# Mutating a minibinder against a TetR family regulator

The surface this binder covers lies toward the C-terminal end of a TetR family transcriptional regulator from Actinomycetes. It consists of helices and their connecting loops, with a mix of nonpolar, polar and charged side chains. All structures and binding effects described here are predicted by computation, and none has been measured in a laboratory.

Target sequence: MTTQRKARGAYSVGQATRESILSAAMVLIAERGYNGFSLRDLGRRVGISHPAVVYHFPSKEAILRSAIQRHEEMNALFDVSINEEAEGGFDEGGITAGSFVDWAVGEMRFAMKPGADAAIALDCVLWAESSSETHPAHAHYKYRTQQMEEALTSMITAFVEDEGADIGTTPRTLAKILIRYWYGSVVSARYNDEPIDAREFVADFLAVCVQLLHLPAHYVLQLGASVPEEVAEVYARTLRKISEKTTAAAEAAAVAAAPEATTA

Starting binder, 73 residues: SEYYPNPVFIELREVLRKLRKEISHELLMELIKKVDPHIGNDEKLTEVIKEIRRLMREGATEEETREFVESIN

The predicted pose of the binder on its target:
Amino acid sequence: MTTQRKARGAYSVGQATRESILSAAMVLIAERGYNGFSLRDLGRRVGISHPAVVYHFPSKEAILRSAIQRHEEMNALFDVSINEEAEGGFDEGGITAGSFVDWAVGEMRFAMKPGADAAIALDCVLWAESSSETHPAHAHYKYRTQQMEEALTSMITAFVEDEGADIGTTPRTLAKILIRYWYGSVVSARYNDEPIDAREFVADFLAVCVQLLHLPAHYVLQLGASVPEEVAEVYARTLRKISEKTTAAAEAAAVAAAPEATTA
Amino acid sequence: SEYYPNPVFIELREVLRKLRKEISHELLMELIKKVDPHIGNDEKLTEVIKEIRRLMREGATEEETREFVESIN
């Protein structure tokens, strides 16, 4: 009889409590890092007992895995295994110039999701911390970073081949630059006491992609024709940022072409 | 630039968003590729926009729209 009463009590705190624990843990990881909290801290923050936390998550590692999985589910388009699912197998057409547009729409959708700001913050902290080989997420982030780099390299390679573009470097180098730019932007915002705003970060990131790839206007048109209305705000922000970067580049080129401009 | 914040480019984008609901994706992509060399030529793009609007207003078939798309130089 005692066992049933305990099970009922734990069960009535059940699924809503699990979600509260996970959400609080994701916040604590984003604020303090993985090693900066205990399961007891988590119980205090949620307002439940330590045994109630352990019932749902028997270890910090179990919480970490669930937090990572939730983040990955929010942004499934960066799951590099997507390119391995084939209707009749892979071919070279699986990653084409059109793949950039689909990826960009997916990033815009991510930016509009509730919790995207928090997910960006969490991902950045874990990405940096897990570079240590002793971190429980090391193997996951090593694999994911390699897969992100390979996916971007493939998309850029296909674009360069299709358009004959001169991007001034190799597709792999540019893929690495884009990944580093993304994480660096998040860290920079935190140092500047700026709120993390997924819509601004995704718009800026996509605008940087357009500029560094020298994307022809038809890709921007295709993107605009393809975006659902629900992401129109992010697309509009992207256009504004592209325009700002294009204007800055045109002004820099005019200065560089001016006779004696650098000595005057 | 010839597309940001160019009003004609913005209008072209909005017309294409409406047109995508009325024609095949394949034909829309062909249209986009056909207009690409003319980005920055506001007069040419305005002519394309006017003809697309006329075709939509008149309920043109996909084949009639394709004939226009193929005629773009």
């Amino acid at each position: 009889m005692t066992t049933q009463r305990k099970a009922r009590g734990a069960y009535s705190v059940g699924q809503a409590t699990r979600e509260s624990i996970l959400s609080a843990a994701m916040v604590l990881i984003a604020e303090r890092g993985y090693n900066g909290f205990s399961l007891r801290d988590l119980g205090r923050r949620v307002g439940i007992s330590h045994p109630a936390v352990v019932y749902h998550f028997p270890s910090k590692e179990a919480i970490l895995r669930s937090a990572i999985q939730r983040h990955e589910e929010m942004n499934a388009l960066f799951d590099v295994s997507i390119n391995e699912e084939a209707e009749g197998g892979f071919d070279e057409g699986g990653i084409t110039a059109g793949s950039f547009v689909d990826w960009a729409v997916g990033e815009m959708r991510f930016a509009m999701k509730p919790g995207a700001d928090a997910a960006i913050a969490l991902d950045c902290v874990l990405w940096a911390e897990s570079s240590s080989e002793t971190h429980p997420a090391h193997a996951h982030y090593k694999y994911r970073t390699q897969q992100m780099e390979e996916a971007l390299t493939s998309m850029i390679t296909a674009f360069v081949e299709d358009e004959g573009a001169d991007i001034g470097t190799t597709p792999r180098t540019l893929a690495k630059i884009l990944i580093r730019y993304w994480y660096g932007s998040v860290v920079s915002a935190r140092y500047n006491d700026e709120p993390i705003d997924a819509r601004e970060f995704v718009a800026d990131f996509l605008a940087v992609c357009v500029q560094l790839l020298h994307l022809p206007a038809h890709y921007v048109l295709q993107l605009g024709a393809s975006v659902p209305e629900e992401v129109a705000e992010v697309y509009a922000r992207t256009l504004r940022k592209i325009s700002e970067k294009t204007t800055a580049a045109a002004e820099a080129a005019a200065v560089a072409a001016a006779p004696e401009a650098t000595t005057a | 630039s010839e597309y940001y914040p160019n009003p004609v480019f913005i209008e072209l984008r909005e017309v294409l968003r409406k047109l995508r609901k009325e024609i095949s994706h394949e034909l829309l992509m062909e249209l986009i590729k056909k207009v690409d060399p003319h980005i920055g030529n506001d007069e040419k793009l305005t002519e394309v926009i006017k003809e697309i609007r006329r075709l939509m207003r008149e309920g043109a078939t996909e084949e009639e729209t394709r004939e226009f798309v193929e005629s773009i130089n």

Each design is made from and compared with the current lead, the best design so far. The starting binder is the first lead.

## F to M at position 9

Binder F9, in the first helix, rests against target L221. Changing it to M gives a predicted loss, so F9 stays. The variant cannot be placed reliably on the target, which leaves its contacts unknown. A flexible methionine may cover the leucine less well than a broad, rigid ring does.

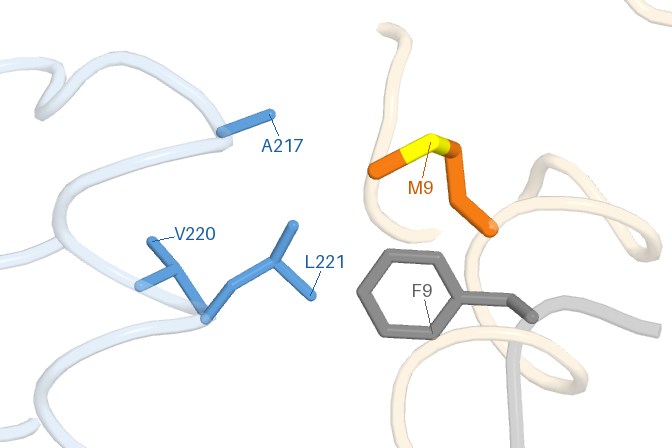
F to M at position 9, with the old side chain gray, the new one orange, and target A217, V220 and L221 blue. Throughout, dashed lines are the polar contacts of just the one model drawn; some don't hold up in repeat predictions, and the text doesn't count them.

## Y to F at position 3

Binder Y3, in the N-terminal loop, touches target A217, and F removes only its hydroxyl. The mutation is predicted to be harmful and is dropped. No dependable model of the complex emerges, and the A217 contact alone does not explain why the hydroxyl matters.

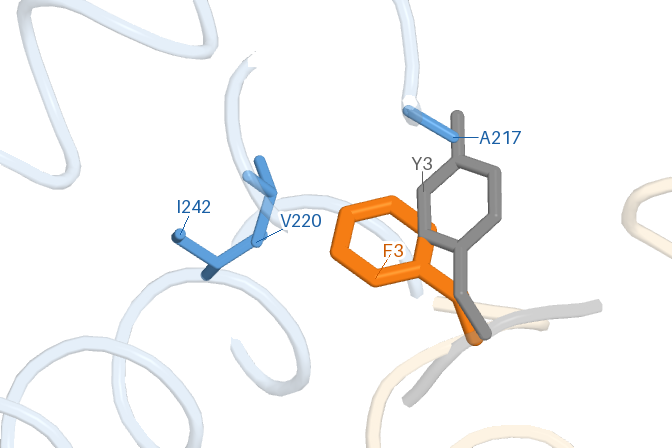
Y to F at position 3, overlaid on the lead's pose near target A217, V220 and I242.

## D to L at position 36

Binder D36, in the second helix, lies against target H218 and hydrogen bonds to its backbone and side chain. With L here, predicted binding is weaker, and D36 remains. The new arrangement is uncertain, but a leucine side chain cannot form hydrogen bonds, which is the likely cost.

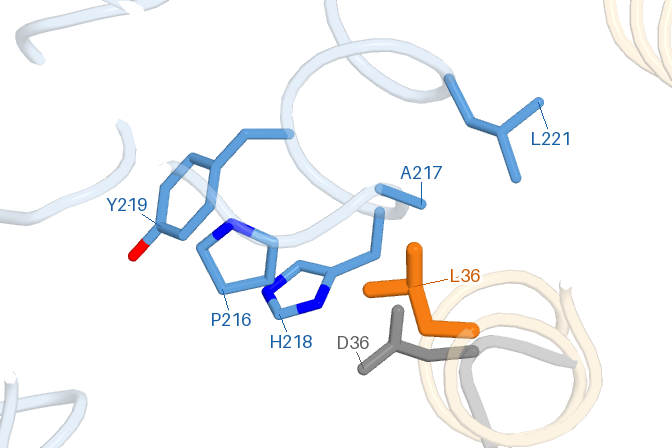
D to L at position 36, overlaid on the lead's pose near target A217, H218 and L221.

## R to Y at position 20 and I to S at position 39

Binder R20 touches target A225 and S226 and hydrogen bonds to the A225 backbone, while binder I39 meets target A217. Mutating them to Y and S brings a large predicted loss, and neither change is kept. The model offers no trustworthy contacts. Losing arginine's reach to the backbone, isoleucine's nonpolar surface, or both could be responsible.

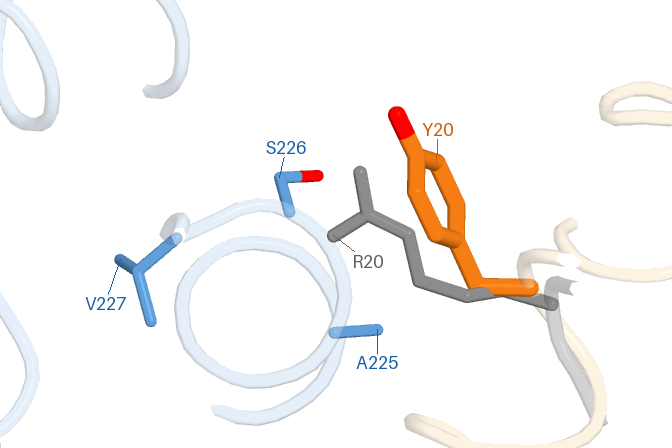
R to Y at position 20, overlaid on the lead's pose near target A225, S226 and V227.

## R to I at position 20 and M to H at position 29

Here I replaces binder R20, the partner of target A225, and H replaces binder M29, which leans on target Q222. This design is expected to be a weaker binder, so the lead is unchanged. Its position on the target is unresolved. Isoleucine cannot supply arginine's hydrogen bond, though the histidine may also contribute.

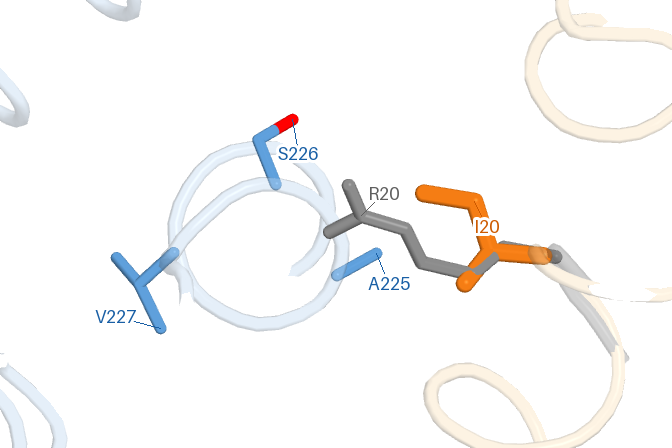
R to I at position 20, overlaid on the lead's pose beside target A225, S226 and V227.

## F to N at position 9 and D to F at position 36

This design puts polar N in place of binder F9, next to target L221, and nonpolar F in place of binder D36, next to target H218. Predicted binding is much weaker, and both mutations are set aside. There is no reliable structure to inspect, but each plausibly creates a mismatch: an amide facing a leucine, and a hydrocarbon ring facing hydrogen-bonding groups.

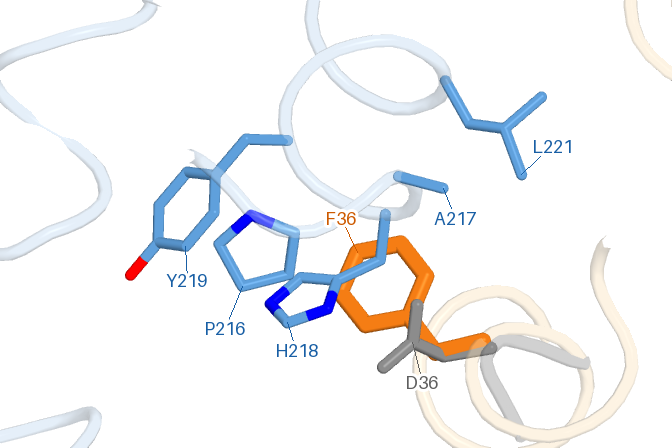
D to F at position 36, overlaid on the lead's pose near target A217, H218 and L221.

## D to Y at position 36

Binder D36, with its hydrogen bonds to target H218, now becomes Y. The result is a large predicted loss, so aspartate stays. The binding geometry is uncertain. Tyrosine can hydrogen bond, but its bulky ring probably holds the hydroxyl too far out to stand in for a short carboxylate.

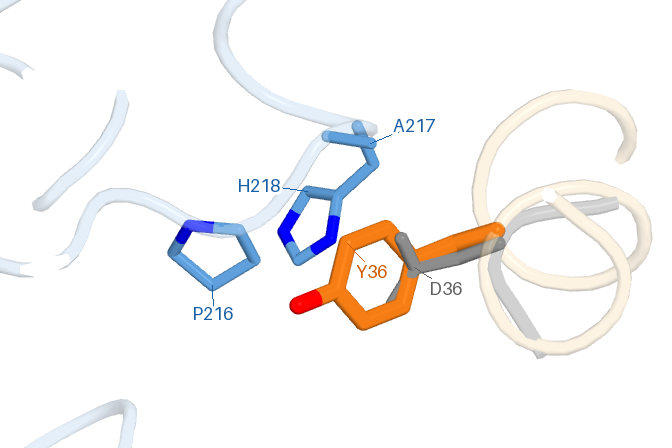
D to Y at position 36, overlaid on the lead's pose near target P216, A217 and H218.

## R to T at position 20

This time binder R20, which reaches target A225 and S226, is mutated alone. T is predicted to be harmful and is not carried forward. Its contacts cannot be assigned with confidence. Threonine is polar but short, and like Y and I it lacks the long, flexible hydrogen-bond donor that this site seems to prefer.

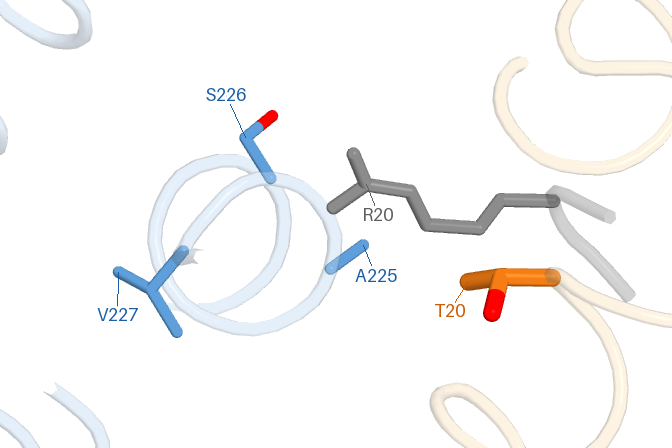
R to T at position 20, with target A225, S226 and V227.

## I to Y at position 32

Binder I32 nestles among target H218, L221 and Q222. With Y in its place, the design is expected to be a much weaker binder, and I32 is retained. No convincing complex is modelled. The larger ring may not fit where the two helices meet.

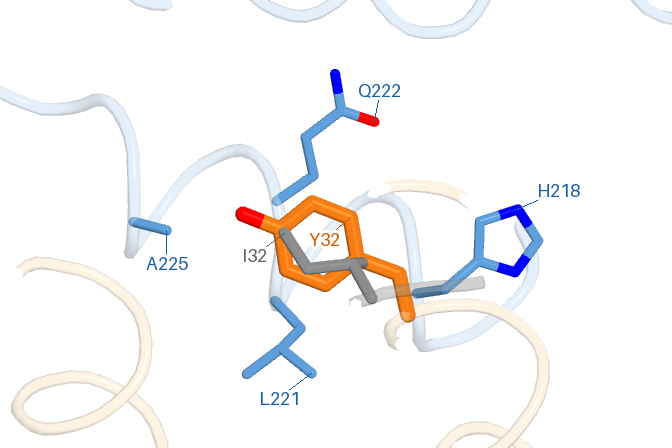
I to Y at position 32, with target H218, L221, Q222 and A225.

## R to I at position 17 and M to L at position 29

Binder R17 forms a salt bridge with target E229, and binder M29 touches target Q222. Replacing them with I and L yields a predicted gain, and this design becomes the current lead.

I17 sits against target G224, A232 and A236, while L29 only grazes Q222. Elsewhere, binder F9 gains target V220, binder Y4 trades target L239 for V210, and binder I32 loses Q222. Glycine and alanine leave room for a branched nonpolar side chain, which may be worth more than a salt bridge competing with water. Since the mutations arrive together, neither can be credited alone.

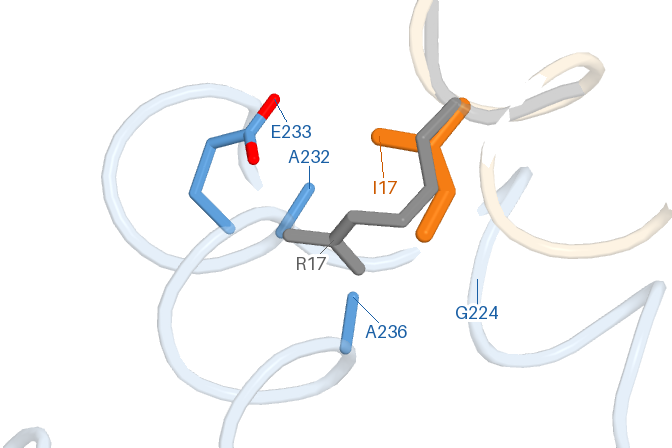
R to I at position 17, with the earlier binder overlaid on the new pose near target G224, A232 and A236.

## P to E at position 5

Binder P5, in the N-terminal loop, contacts target T247. Mutation to E is predicted to be helpful and joins the lead. E5 lies against target T246, while binder Y3 picks up target L215 and V220, and binder Y4 leaves V210 and V220. E5 shows no salt bridge, so the benefit may come from letting the loop settle without proline's rigid ring.

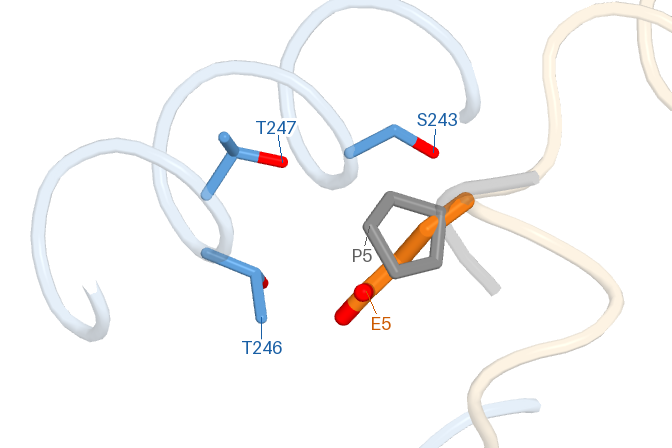
P to E at position 5, with target S243, T246 and T247.

## R to K at position 13

In the current lead, binder R13 lies across target L221 and L239. K preserves the positive charge. Predicted binding is weaker, so the mutation is dropped.

K13 touches the same leucines. Binder Y3 gains a hydrogen bond to the target A217 backbone and binder Y4 regains target V210, but binder D36 loses its hydrogen bond to target H218. That distant loss may matter, as the local contacts do not explain the result.

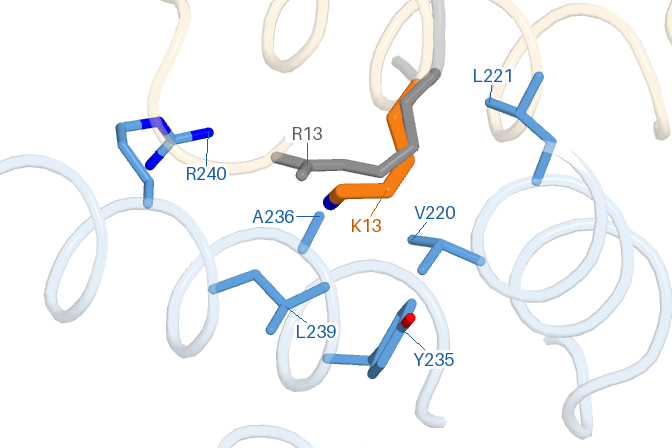
R to K at position 13, with target L221, Y235, A236 and L239.

## E to D at position 5 and D to S at position 36

Both mutations shorten a side chain: binder E5, which touches target T246, and binder D36, which hydrogen bonds to target H218. Together they give a predicted loss, and the lead stands.

D5 hydrogen bonds to target S243 and T247. Binder Y3 loses target L215, P216 and V220, while binder Y4 gains V210, V220 and a hydrogen bond to the L215 backbone. S36 still touches H218 but no longer bonds to it. That cost would fit the other variants at position 36, although the loop shift could also count.

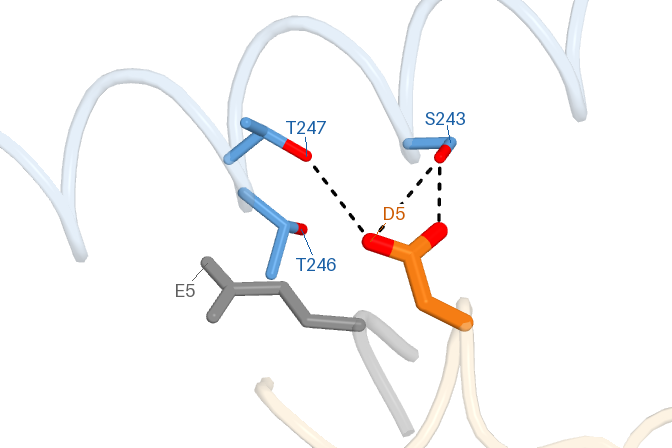
E to D at position 5, with target S243, T246 and T247.

## Y to L at position 4

Binder Y4 now only brushes target Q211. Substituting L produces a large predicted gain, making this design the current lead. L4 meets target V220 and I242, while binder Y3 gives up target L215. The smaller, branched side chain probably tucks into a nonpolar patch that tyrosine occupies poorly.

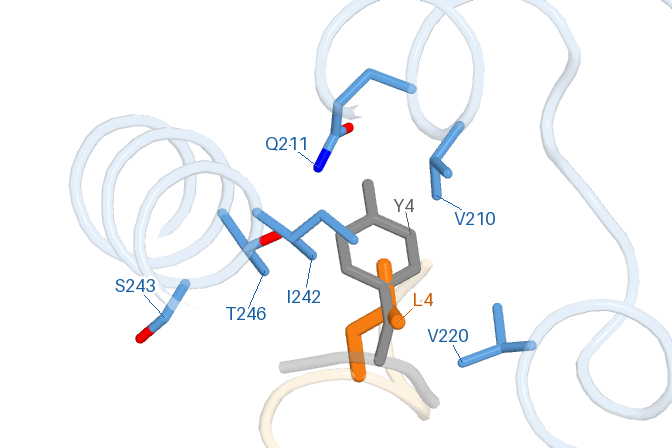
Y to L at position 4, with target V210, Q211, V220 and I242.

## R to L at position 13

Binder R13, still against target L221 and L239, becomes L. Predicted binding is stronger, and the mutation is carried forward. L13 contacts target L221, Y235 and A236, and binder I10 now reaches target L239, R240 and S243. Binder Y3 loses target P216. The largely nonpolar surroundings likely suit leucine better than charged R or K, and its shorter length may let the helices draw closer.

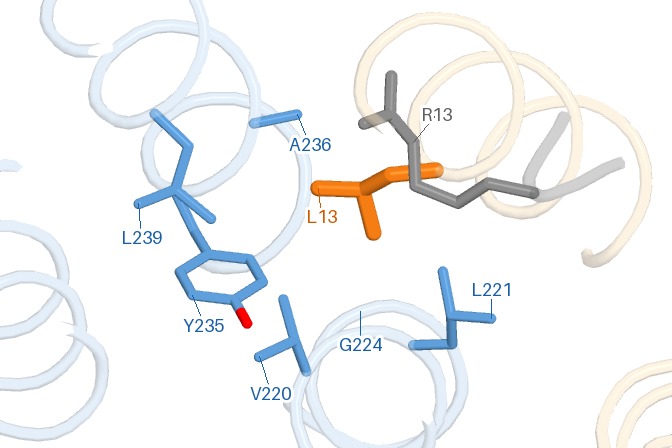
R to L at position 13, with target L221, Y235, A236 and L239.

## E to N at position 14

Binder E14 makes a salt bridge with target R240. The shorter, neutral N is predicted to be very harmful, so E14 stays. N14 scarcely reaches target A236 and R240. Binder Y3 regains target P216, but binder R20 loses its hold on target A225, and binder K21 loses a salt bridge with target E233. The charge pair at position 14 may therefore help position much of the first helix.

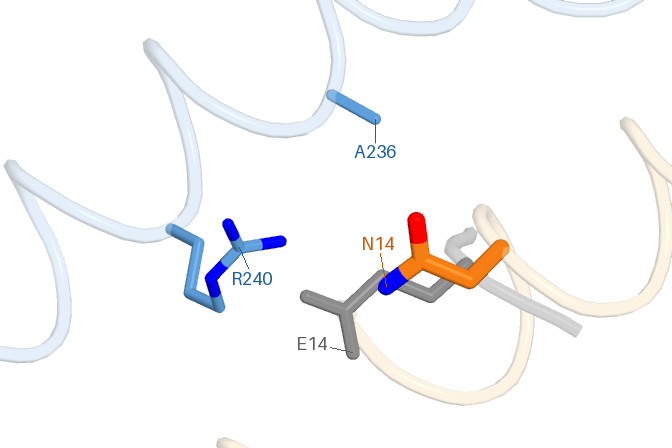
E to N at position 14, with target A236 and R240.

## S to M at position 1

Binder S1, at the tip of the chain, makes only glancing contact with target H214. Mutation to M is predicted to be harmless but offers no clear gain, so the lead keeps S1. M1 touches target V210, Q211 and H214. Such contacts may add little at a mobile chain end.

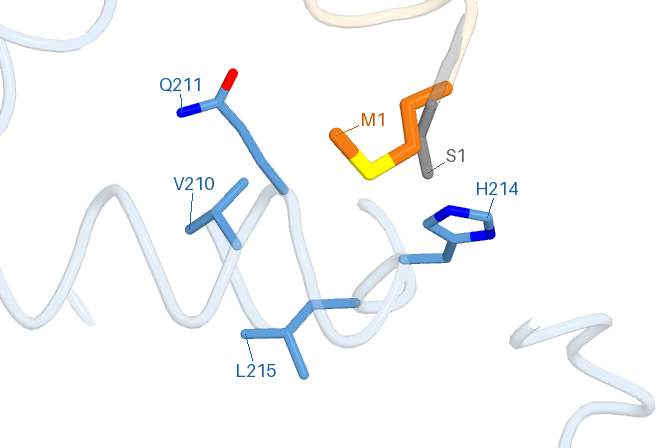
S to M at position 1, with target V210, Q211, H214 and L215.

## The best design

The top-ranked design carries Y to L at position 4, P to E at position 5, R to L at position 13, R to I at position 17 and M to L at position 29. It is expected to be a much stronger binder than the starting design, and its interface is modelled with confidence.

Final sequence: SEYLENPVFIELLEVLIKLRKEISHELLLELIKKVDPHIGNDEKLTEVIKEIRRLMREGATEEETREFVESIN

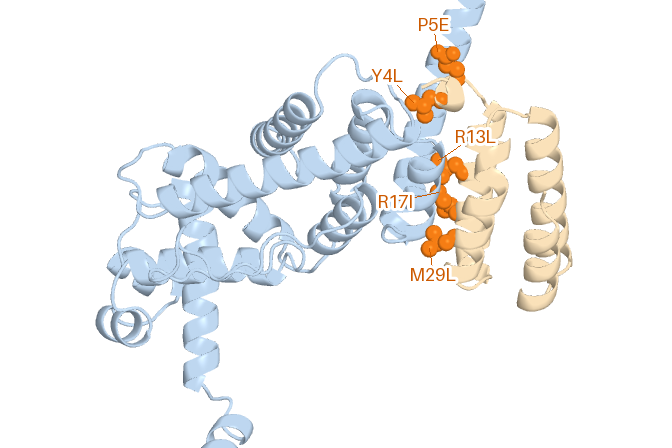
The whole final complex, with the target pale blue, the binder pale orange and the mutated side chains as orange spheres.

## What this target wants from a binder

The predictions favor a nonpolar core around target L221, formed by binder F9, L12, L13, L16 and I32, with I17 extending it over target G224 and A232. Medium-sized aliphatic side chains are preferred at binder positions 4 and 13. In the N-terminal loop, Y3 covers target V210, L215, A217 and V220, and E ranks above P at position 5. In the final model, binder L4 touches target V210 and its backbone hydrogen bonds to target S243, so its exact partners vary between models.

Around this core, the predictions favor well-placed polar groups. Binder E14 pairs with target R240, binder K21 pairs with target E229 and E233, and binder R20 hydrogen bonds to the target backbone at G224, A225 and V227. Aspartate is the preferred residue of those tried at binder position 36, beside target H218, although its hydrogen bonds are absent from the final model.

The predictions argue against aromatic bulk at binder positions 32 and 36, against giving up E14 or R20, and against positive charge at position 13. Even conservative mutations, such as Y to F at position 3 and F to M at position 9, carry a predicted cost.